# Editing a nanobody against a FeoC domain protein

Our target is the transcriptional regulator HTH-type FeoC domain-containing protein from Hyphomicrobiales.

Target sequence: MLTLSALKSCLIDRRCASLAELALHFDSSRDAVRQALQQLEAKGSARRKDKSASCRCAGGCGCDEEVWEWCN

Starting nanobody, numbered sequentially along the chain: QVQLQESGGGLVQPGGSLRLSCAASGSTSTPWAMGWYRQVPGKERELVATILDTGRSDFADSARGRFTISRGNAKNTVYLQMNNLKPEDTAVYYCWSRQWSSYYDATWGQGTQVTVSS

Structure prediction before any mutation:
Amino acid sequence: MLTLSALKSCLIDRRCASLAELALHFDSSRDAVRQALQQLEAKGSARRKDKSASCRCAGGCGCDEEVWEWCN
Amino acid sequence: QVQLQESGGGLVQPGGSLRLSCAASGSTSTPWAMGWYRQVPGKERELVATILDTGRSDFADSARGRFTISRGNAKNTVYLQMNNLKPEDTAVYYCWSRQWSSYYDATWGQGTQVTVSS
């Protein structure tokens, strides 16, 4: 079930996950998960990773996934 | 360090099938997520399929209903079964994985060519 506390716990455990992975994990729409992530971001608990940072992956660029990470 | 090895690509006629495999090595941890992207030259990579360590999976609209994804018993191998292939599926297919450790970015394989032509 998608709640702010469950999403926070998931990010703490994983450190970093894409919106698609989180939506699949919580069996929720991407929009619902993004809204919850934005609430955590407003509290300083999560942030969206820069797309250019995602393009630094070894073996290729072009990751268009929205990636979020836990902040302390 | 995790390394990914893809296999199973090749040339196939329209309507045919291929099964791609990808094995992760260099770590004893089960990746939290694995999946496949594909890339047509000159275009950005397109996410094709994702599967979590729980077995839950999803697909891009272009693949839904024709492709299936599964993980092996040890959950460090991922398979993509591609059925009813179309010329539009021609691309380099990349395996990727996201670990539980301090790695924030996905690890990618070298890619395997899939060509669908009559």

The structures and outcomes we discuss are predicted rather than measured, so real binding may differ.

## Alanine 33 to tyrosine

We begin in the binder's CDR1, changing alanine 33 to tyrosine. The alanine rests against the target's Glu21. This edit is predicted to be damaging, so the starting design remains the current lead. We get no reliable pose, but a large ring probably lacks room here.

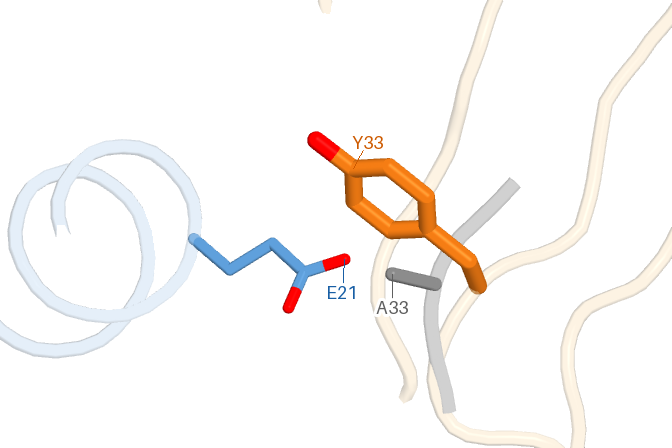
Alanine 33 to tyrosine beside target Glu21, with the old side chain gray, the new one orange and target residues blue. Only one of the repeated predictions is pictured each time, with dashes for its possible hydrogen bonds; only those that persist from model to model count as bonds in the text.

## Aspartate 105 to glutamine

In CDR3 we change aspartate 105 to glutamine, where the aspartate forms a salt bridge with target Lys49. The prediction is that this is tolerated, with no real change, and we keep the aspartate. The glutamine's placement is uncertain, but the charge appears dispensable.

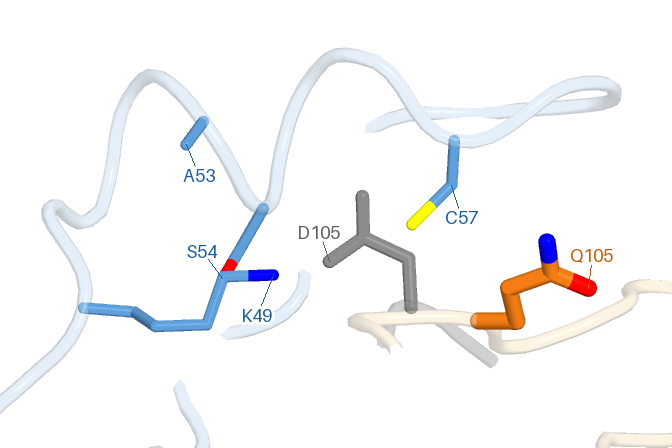
Aspartate 105 to glutamine, laid onto the earlier pose, with target Lys49, Ala53, Ser54 and Cys57.

## Tyrosine 104 to aspartate

Next door, a binder ring lies against target Cys16 and Lys49. Changing tyrosine 104 to aspartate is predicted to be tolerated without gain, and the current lead stands. With no dependable pose, we cannot say whether the acid reaches the lysine.

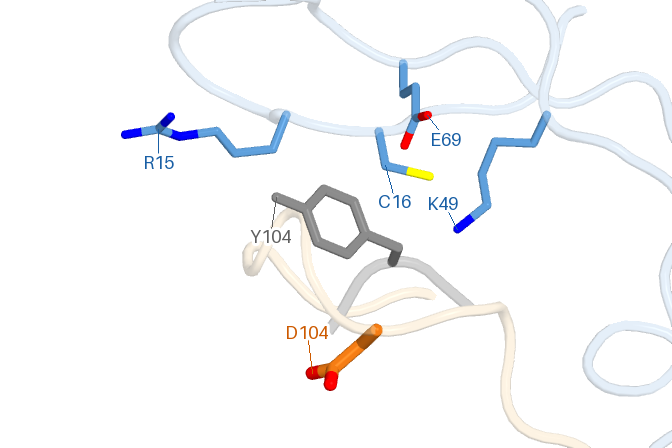
Tyrosine 104 to aspartate, with target Arg15, Cys16, Lys49 and Glu69.

## Aspartate 58 to alanine

Now take aspartate 58 to alanine, trimming a CDR2 side chain that touches target Leu24. The model calls this tolerated but neutral, so we leave it behind. The new geometry is unclear, though an acid plausibly contributes little against a leucine.

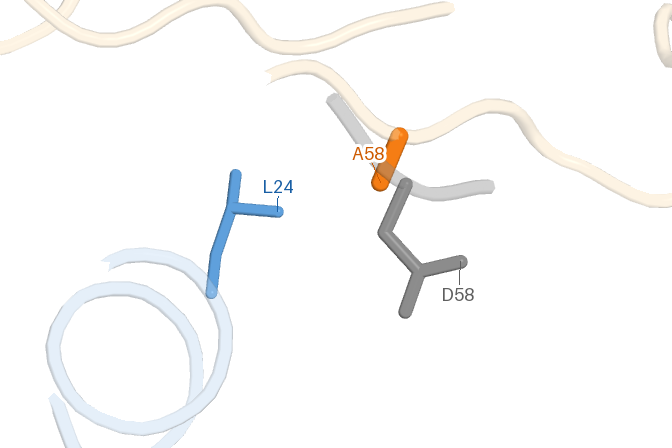
Aspartate 58 to alanine beside target Leu24.

## Aspartate 105 to asparagine

We return to the partner of target Lys49 and change aspartate 105 to asparagine. This is predicted to be tolerated, level with the current lead, which we keep. The asparagine makes no lasting target contact. Both amides therefore suggest that this salt bridge adds little.

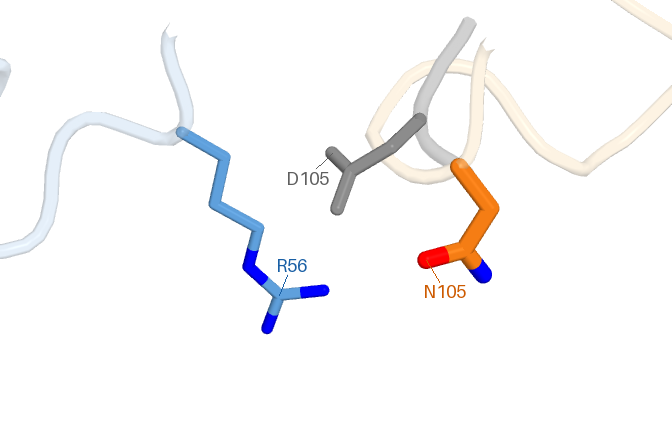
Aspartate 105 to asparagine near target Arg56, with the old binder laid onto the new pose.

## Tyrosine 104 to valine

What about tyrosine 104 to valine, removing the ring that meets target Cys16 and Lys49? It comes out as tolerated in the prediction, with no benefit to carry forward. Valine has no consistent partner. In the binder's framework, Tyr37 gains a hydrogen bond to target Glu65, while Trp108 leaves target Cys63. The ring at 104 seems optional.

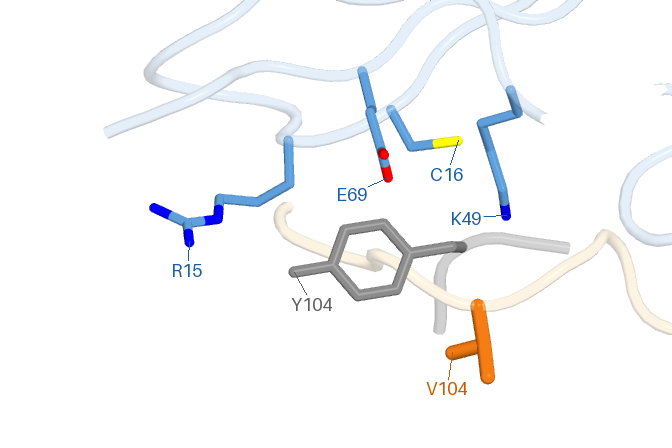
Tyrosine 104 to valine, with target Arg15, Cys16, Lys49 and Glu69.

## Leucine 52 to tyrosine

In CDR2 we change leucine 52 to tyrosine. The leucine nestles against Leu24 and His25 on a target helix. The edit is predicted to be damaging, and leucine stays. No trustworthy pose emerges, but this patch may prefer a smaller, wholly nonpolar side chain.

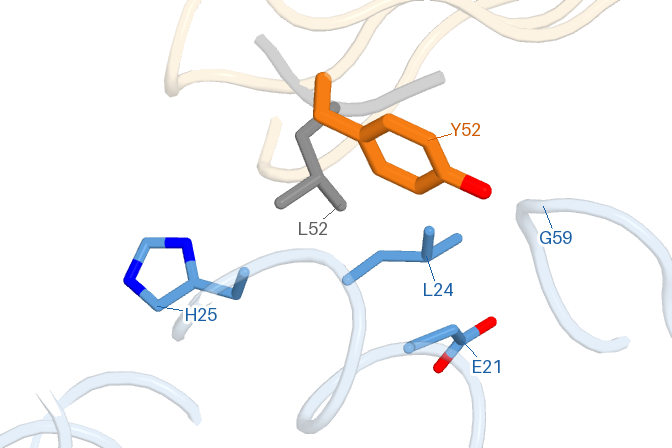
Leucine 52 to tyrosine, with target Glu21, Leu24, His25 and Gly59.

## Arginine 98 to histidine

This step changes arginine 98 to histidine in CDR3. The arginine leans on target Glu21 and forms a salt bridge with it. The edit is predicted to be advantageous, and it enters the current lead.

Histidine still lies against Glu21, now with a hydrogen bond. Elsewhere, binder Arg56 gains contact and a salt bridge with target Asp27, while binder Trp32 loses its hydrogen bond to Glu21. Perhaps the shorter side chain satisfies the glutamate while letting the surfaces settle together better.

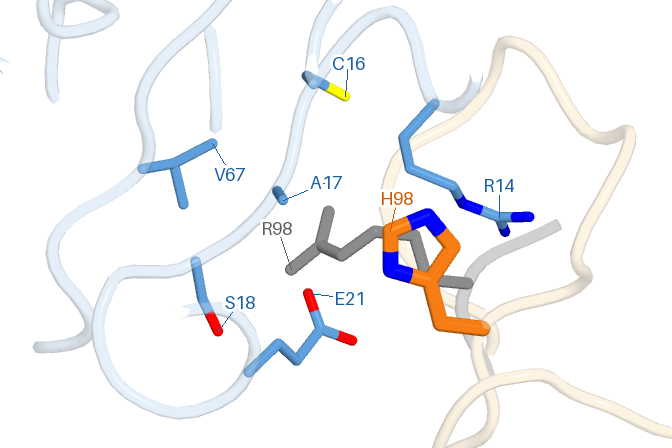
Arginine 98 to histidine, with target Glu21 and neighbors including Cys16, Ala17 and Val67.

## Threonine 50 to serine

With His98 in place, we try threonine 50 to serine, at a CDR2 position touching target Leu24. Small as it is, the edit is predicted to be damaging, and we drop it. We lack a firm pose, but serine is missing a methyl group that probably fits against the leucine.

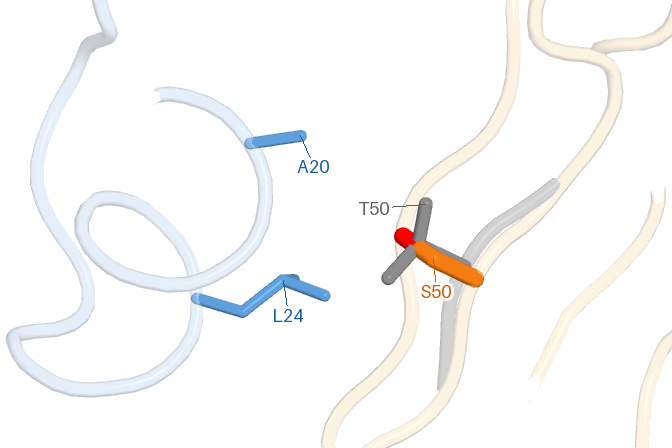
Threonine 50 to serine, with target Ala20 and Leu24.

## Leucine 52 to arginine

Back at the binder's contact with target Leu24 and His25, we change leucine 52 to arginine. The predicted effect is severely damaging, so the current lead is unchanged. The variant cannot be placed reliably; a long, charged side chain likely suits this hydrophobic contact poorly.

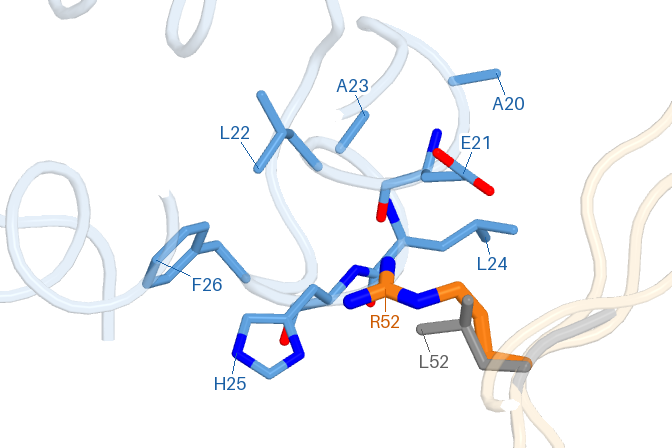
Leucine 52 to arginine, laid onto the earlier pose, with target Ala20 through Phe26.

## Leucine 52 to histidine

Suppose we instead change leucine 52 to histidine, facing the same target pair, Leu24 and His25. This too is predicted to be very damaging, and we discard it. Again the pose is unresolved. All three replacements add polarity and alter shape, so the site seems to favor a compact aliphatic group.

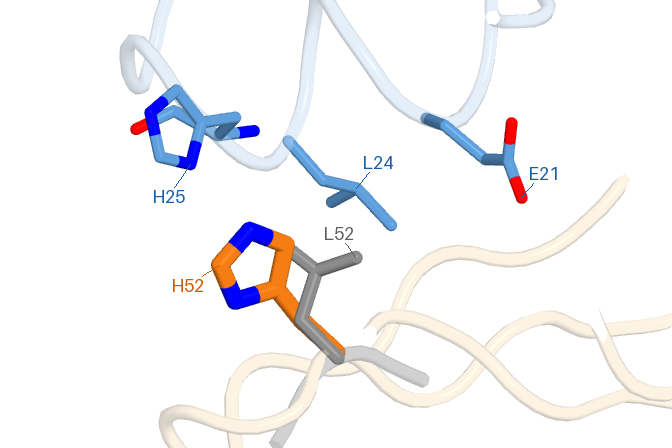
Leucine 52 to histidine, laid onto the earlier pose, with target Glu21, Leu24 and His25.

## Arginine 56 to isoleucine

Further along CDR2 comes arginine 56 to isoleucine. The arginine touches target Leu24 and Asp27, hydrogen bonding to the backbone of the first and pairing with the charge of the second. The model finds this strongly damaging, and arginine stays. There is no secure pose, but isoleucine's side chain can make neither polar interaction, which may explain the loss.

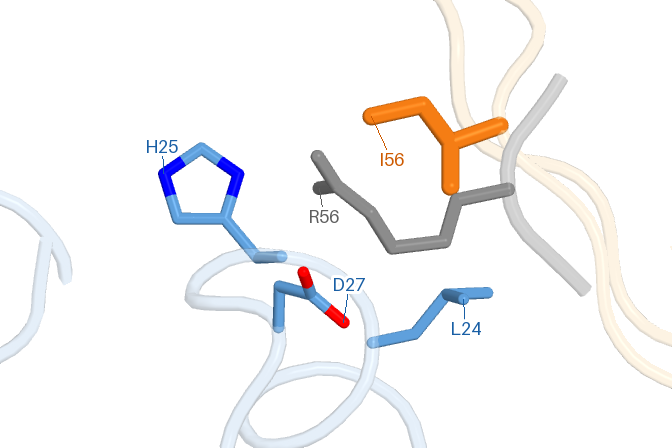
Arginine 56 to isoleucine, with target Leu24, His25 and Asp27.

## Histidine 98 to tyrosine

Now we change histidine 98 to tyrosine, replacing the ring that touches and hydrogen bonds to target Glu21. This is predicted to be highly damaging, so we retain histidine. Without a credible pose we can only infer that tyrosine, longer than histidine and stiffer than arginine, fits poorly against the glutamate.

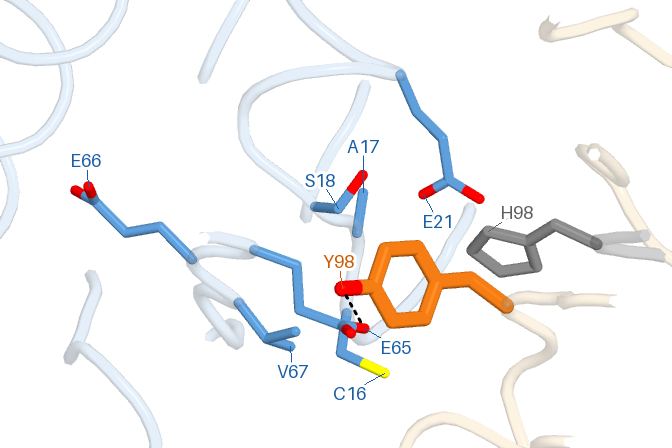
Histidine 98 to tyrosine, with target residues including Cys16, Glu21 and Val67.

## Tryptophan 32 to tyrosine

In CDR1, a binder tryptophan spans target Cys10, Arg14, Ala17, Glu21 and His25. Changing tryptophan 32 to tyrosine is predicted to be damaging, and we do not keep it. The pose shifts, and tyrosine reaches only Arg14 and Glu21. Binder Asp53 gains a salt bridge to target Arg14, apparently too little to replace the broader ring's coverage.

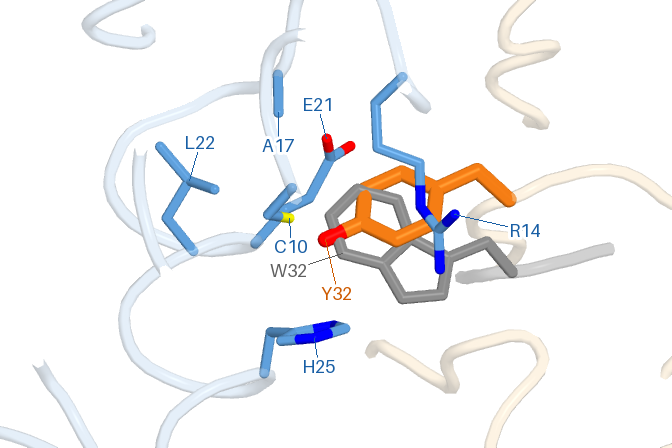
Tryptophan 32 to tyrosine, with target Cys10, Arg14, Ala17, Glu21, Leu22 and His25.

## Tyrosine 104 to glutamate

Next is tyrosine 104 to glutamate. In the current lead, this tyrosine only grazes the target's Arg56. The edit is predicted to be tolerated, making no appreciable difference, and is not adopted.

The glutamate forms a salt bridge with target Lys49 and a backbone hydrogen bond with target Arg56, but approaches the like charge of target Glu69. The binder's own Arg56 loses its salt bridge to target Asp27. These gains and losses may cancel.

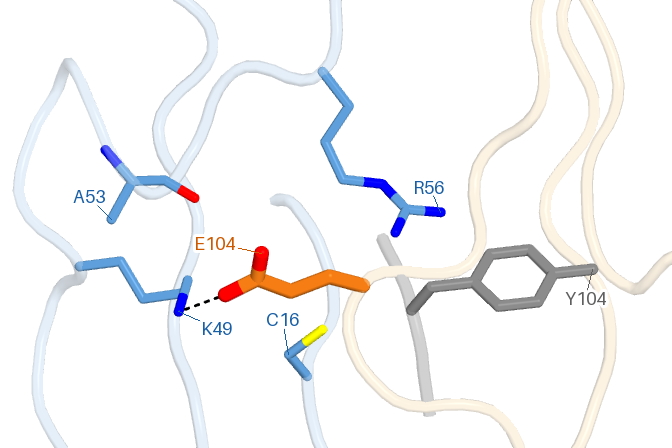
Tyrosine 104 to glutamate, with target Cys16, Lys49, Ala53 and Arg56.

## Alanine 33 to valine

We revisit the small CDR1 residue against target Glu21, changing alanine 33 to valine. The prediction is damaging, so alanine remains. Valine still meets Glu21, but the binder moves and its His98 no longer rests on that glutamate. As with tyrosine, extra bulk seems to be the trouble.

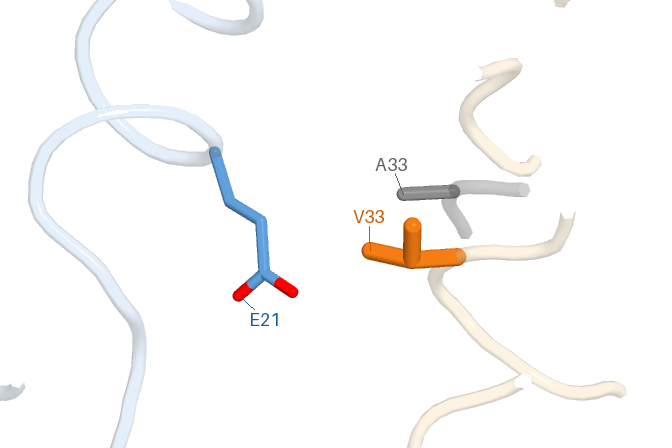
Alanine 33 to valine beside target Glu21.

## Arginine 56 to proline

Consider arginine 56 to proline, at the binder residue that engages target Asp27 and the backbone of target Leu24. This is predicted to be damaging, and we set it aside. In an altered pose, proline merely brushes Leu24. Like isoleucine, it lacks arginine's reach and hydrogen bond donors, which probably matter here.

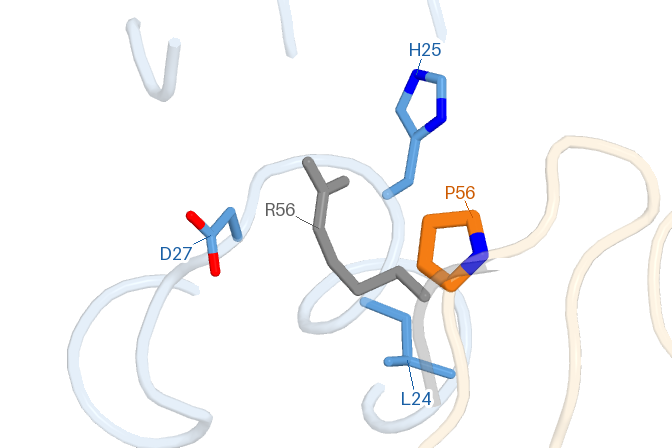
Arginine 56 to proline, with target Leu24, His25 and Asp27.

## Alanine 106 to tryptophan

In CDR3 we change alanine 106 to tryptophan. The alanine makes only glancing contact with the target's Arg56. This step is predicted to be advantageous, and Trp106 joins His98 in the current lead.

The tryptophan lies across target Cys16, Ala17, Glu21 and Val67, and hydrogen bonds to Glu21. An indole offers both a broad nonpolar face and a donor, so it likely helps by covering unused surface while giving the glutamate another partner.

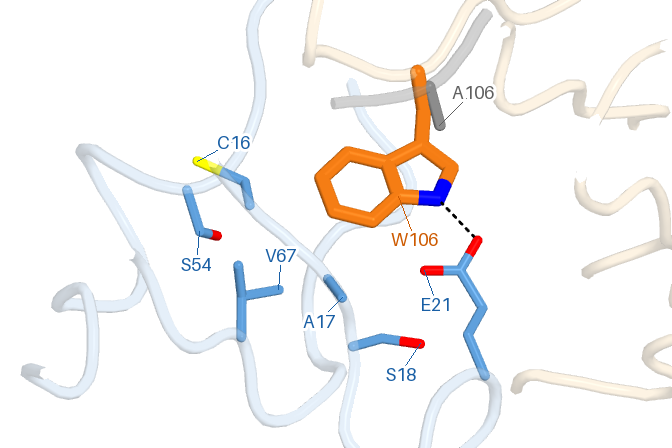
Alanine 106 to tryptophan, with target Cys16, Ala17, Ser18, Glu21, Ser54 and Val67.

## Glutamine 99 to glycine

In the same loop we change glutamine 99 to glycine. The glutamine has no persistent contact with the target. The edit is predicted to be advantageous, and we carry it forward. Glycine only skims target Arg14, so contacts do not explain the gain; its backbone freedom may help the loop settle.

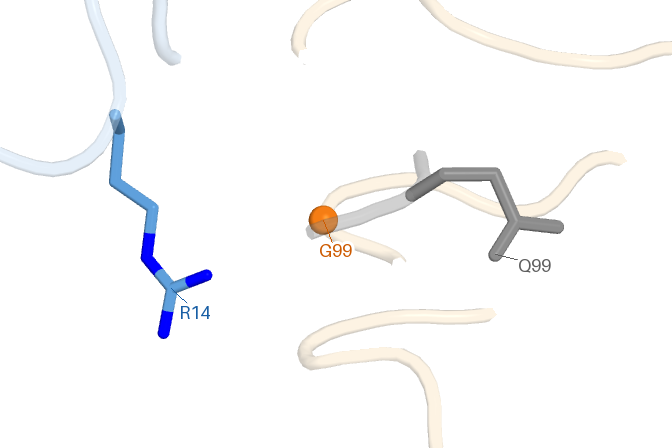
Glutamine 99 to glycine near target Arg14.

## The resulting design and what the target wants

Our best design combines arginine 98 to histidine, alanine 106 to tryptophan and glutamine 99 to glycine. It is predicted to be far better than the start, although its modelled interface is only moderately certain.

Final sequence: QVQLQESGGGLVQPGGSLRLSCAASGSTSTPWAMGWYRQVPGKERELVATILDTGRSDFADSARGRFTISRGNAKNTVYLQMNNLKPEDTAVYYCWSHGWSSYYDWTWGQGTQVTVSS

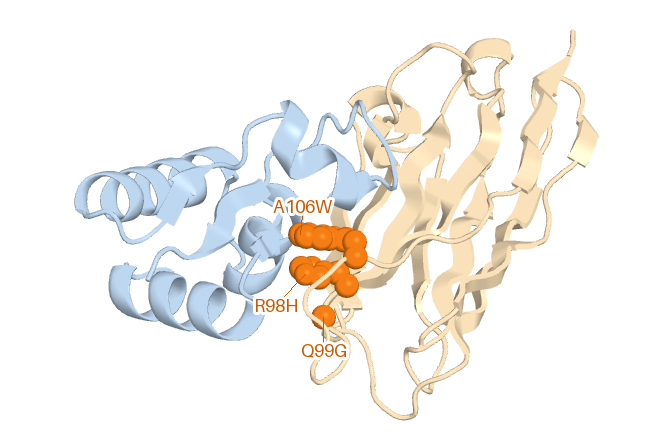
The whole final complex, with the target pale blue, the binder pale orange and side chains that differ from the start as orange spheres.

So what do the predictions favor? First, they favor surrounding target Glu21 with well-fitted binder residues: a broad tryptophan at 32, a small alanine at 33, and hydrogen bonding rings from histidine at 98 and tryptophan at 106. Glycine suits position 99, for uncertain reasons. The binder's Trp96 also touches Glu21, and its framework adds Glu44 against target Lys51 and Trp108 against target Cys57 to Gly59, but no step tests these.

Second, around target Leu24, His25 and Asp27, they favor a CDR2 with threonine's methyl at 50, an aliphatic leucine at 52 and a long, hydrogen bonding arginine at 56. Binder positions 58, 104 and 105 accept the edits tried without improving.

The predictions argue against added bulk at 33, smaller residues at 32 or 50, polar or aromatic replacements at 52, short nonpolar ones at 56, and tyrosine at 98. Across these steps, close fit and well-placed hydrogen bonds appear to count for more than any single salt bridge.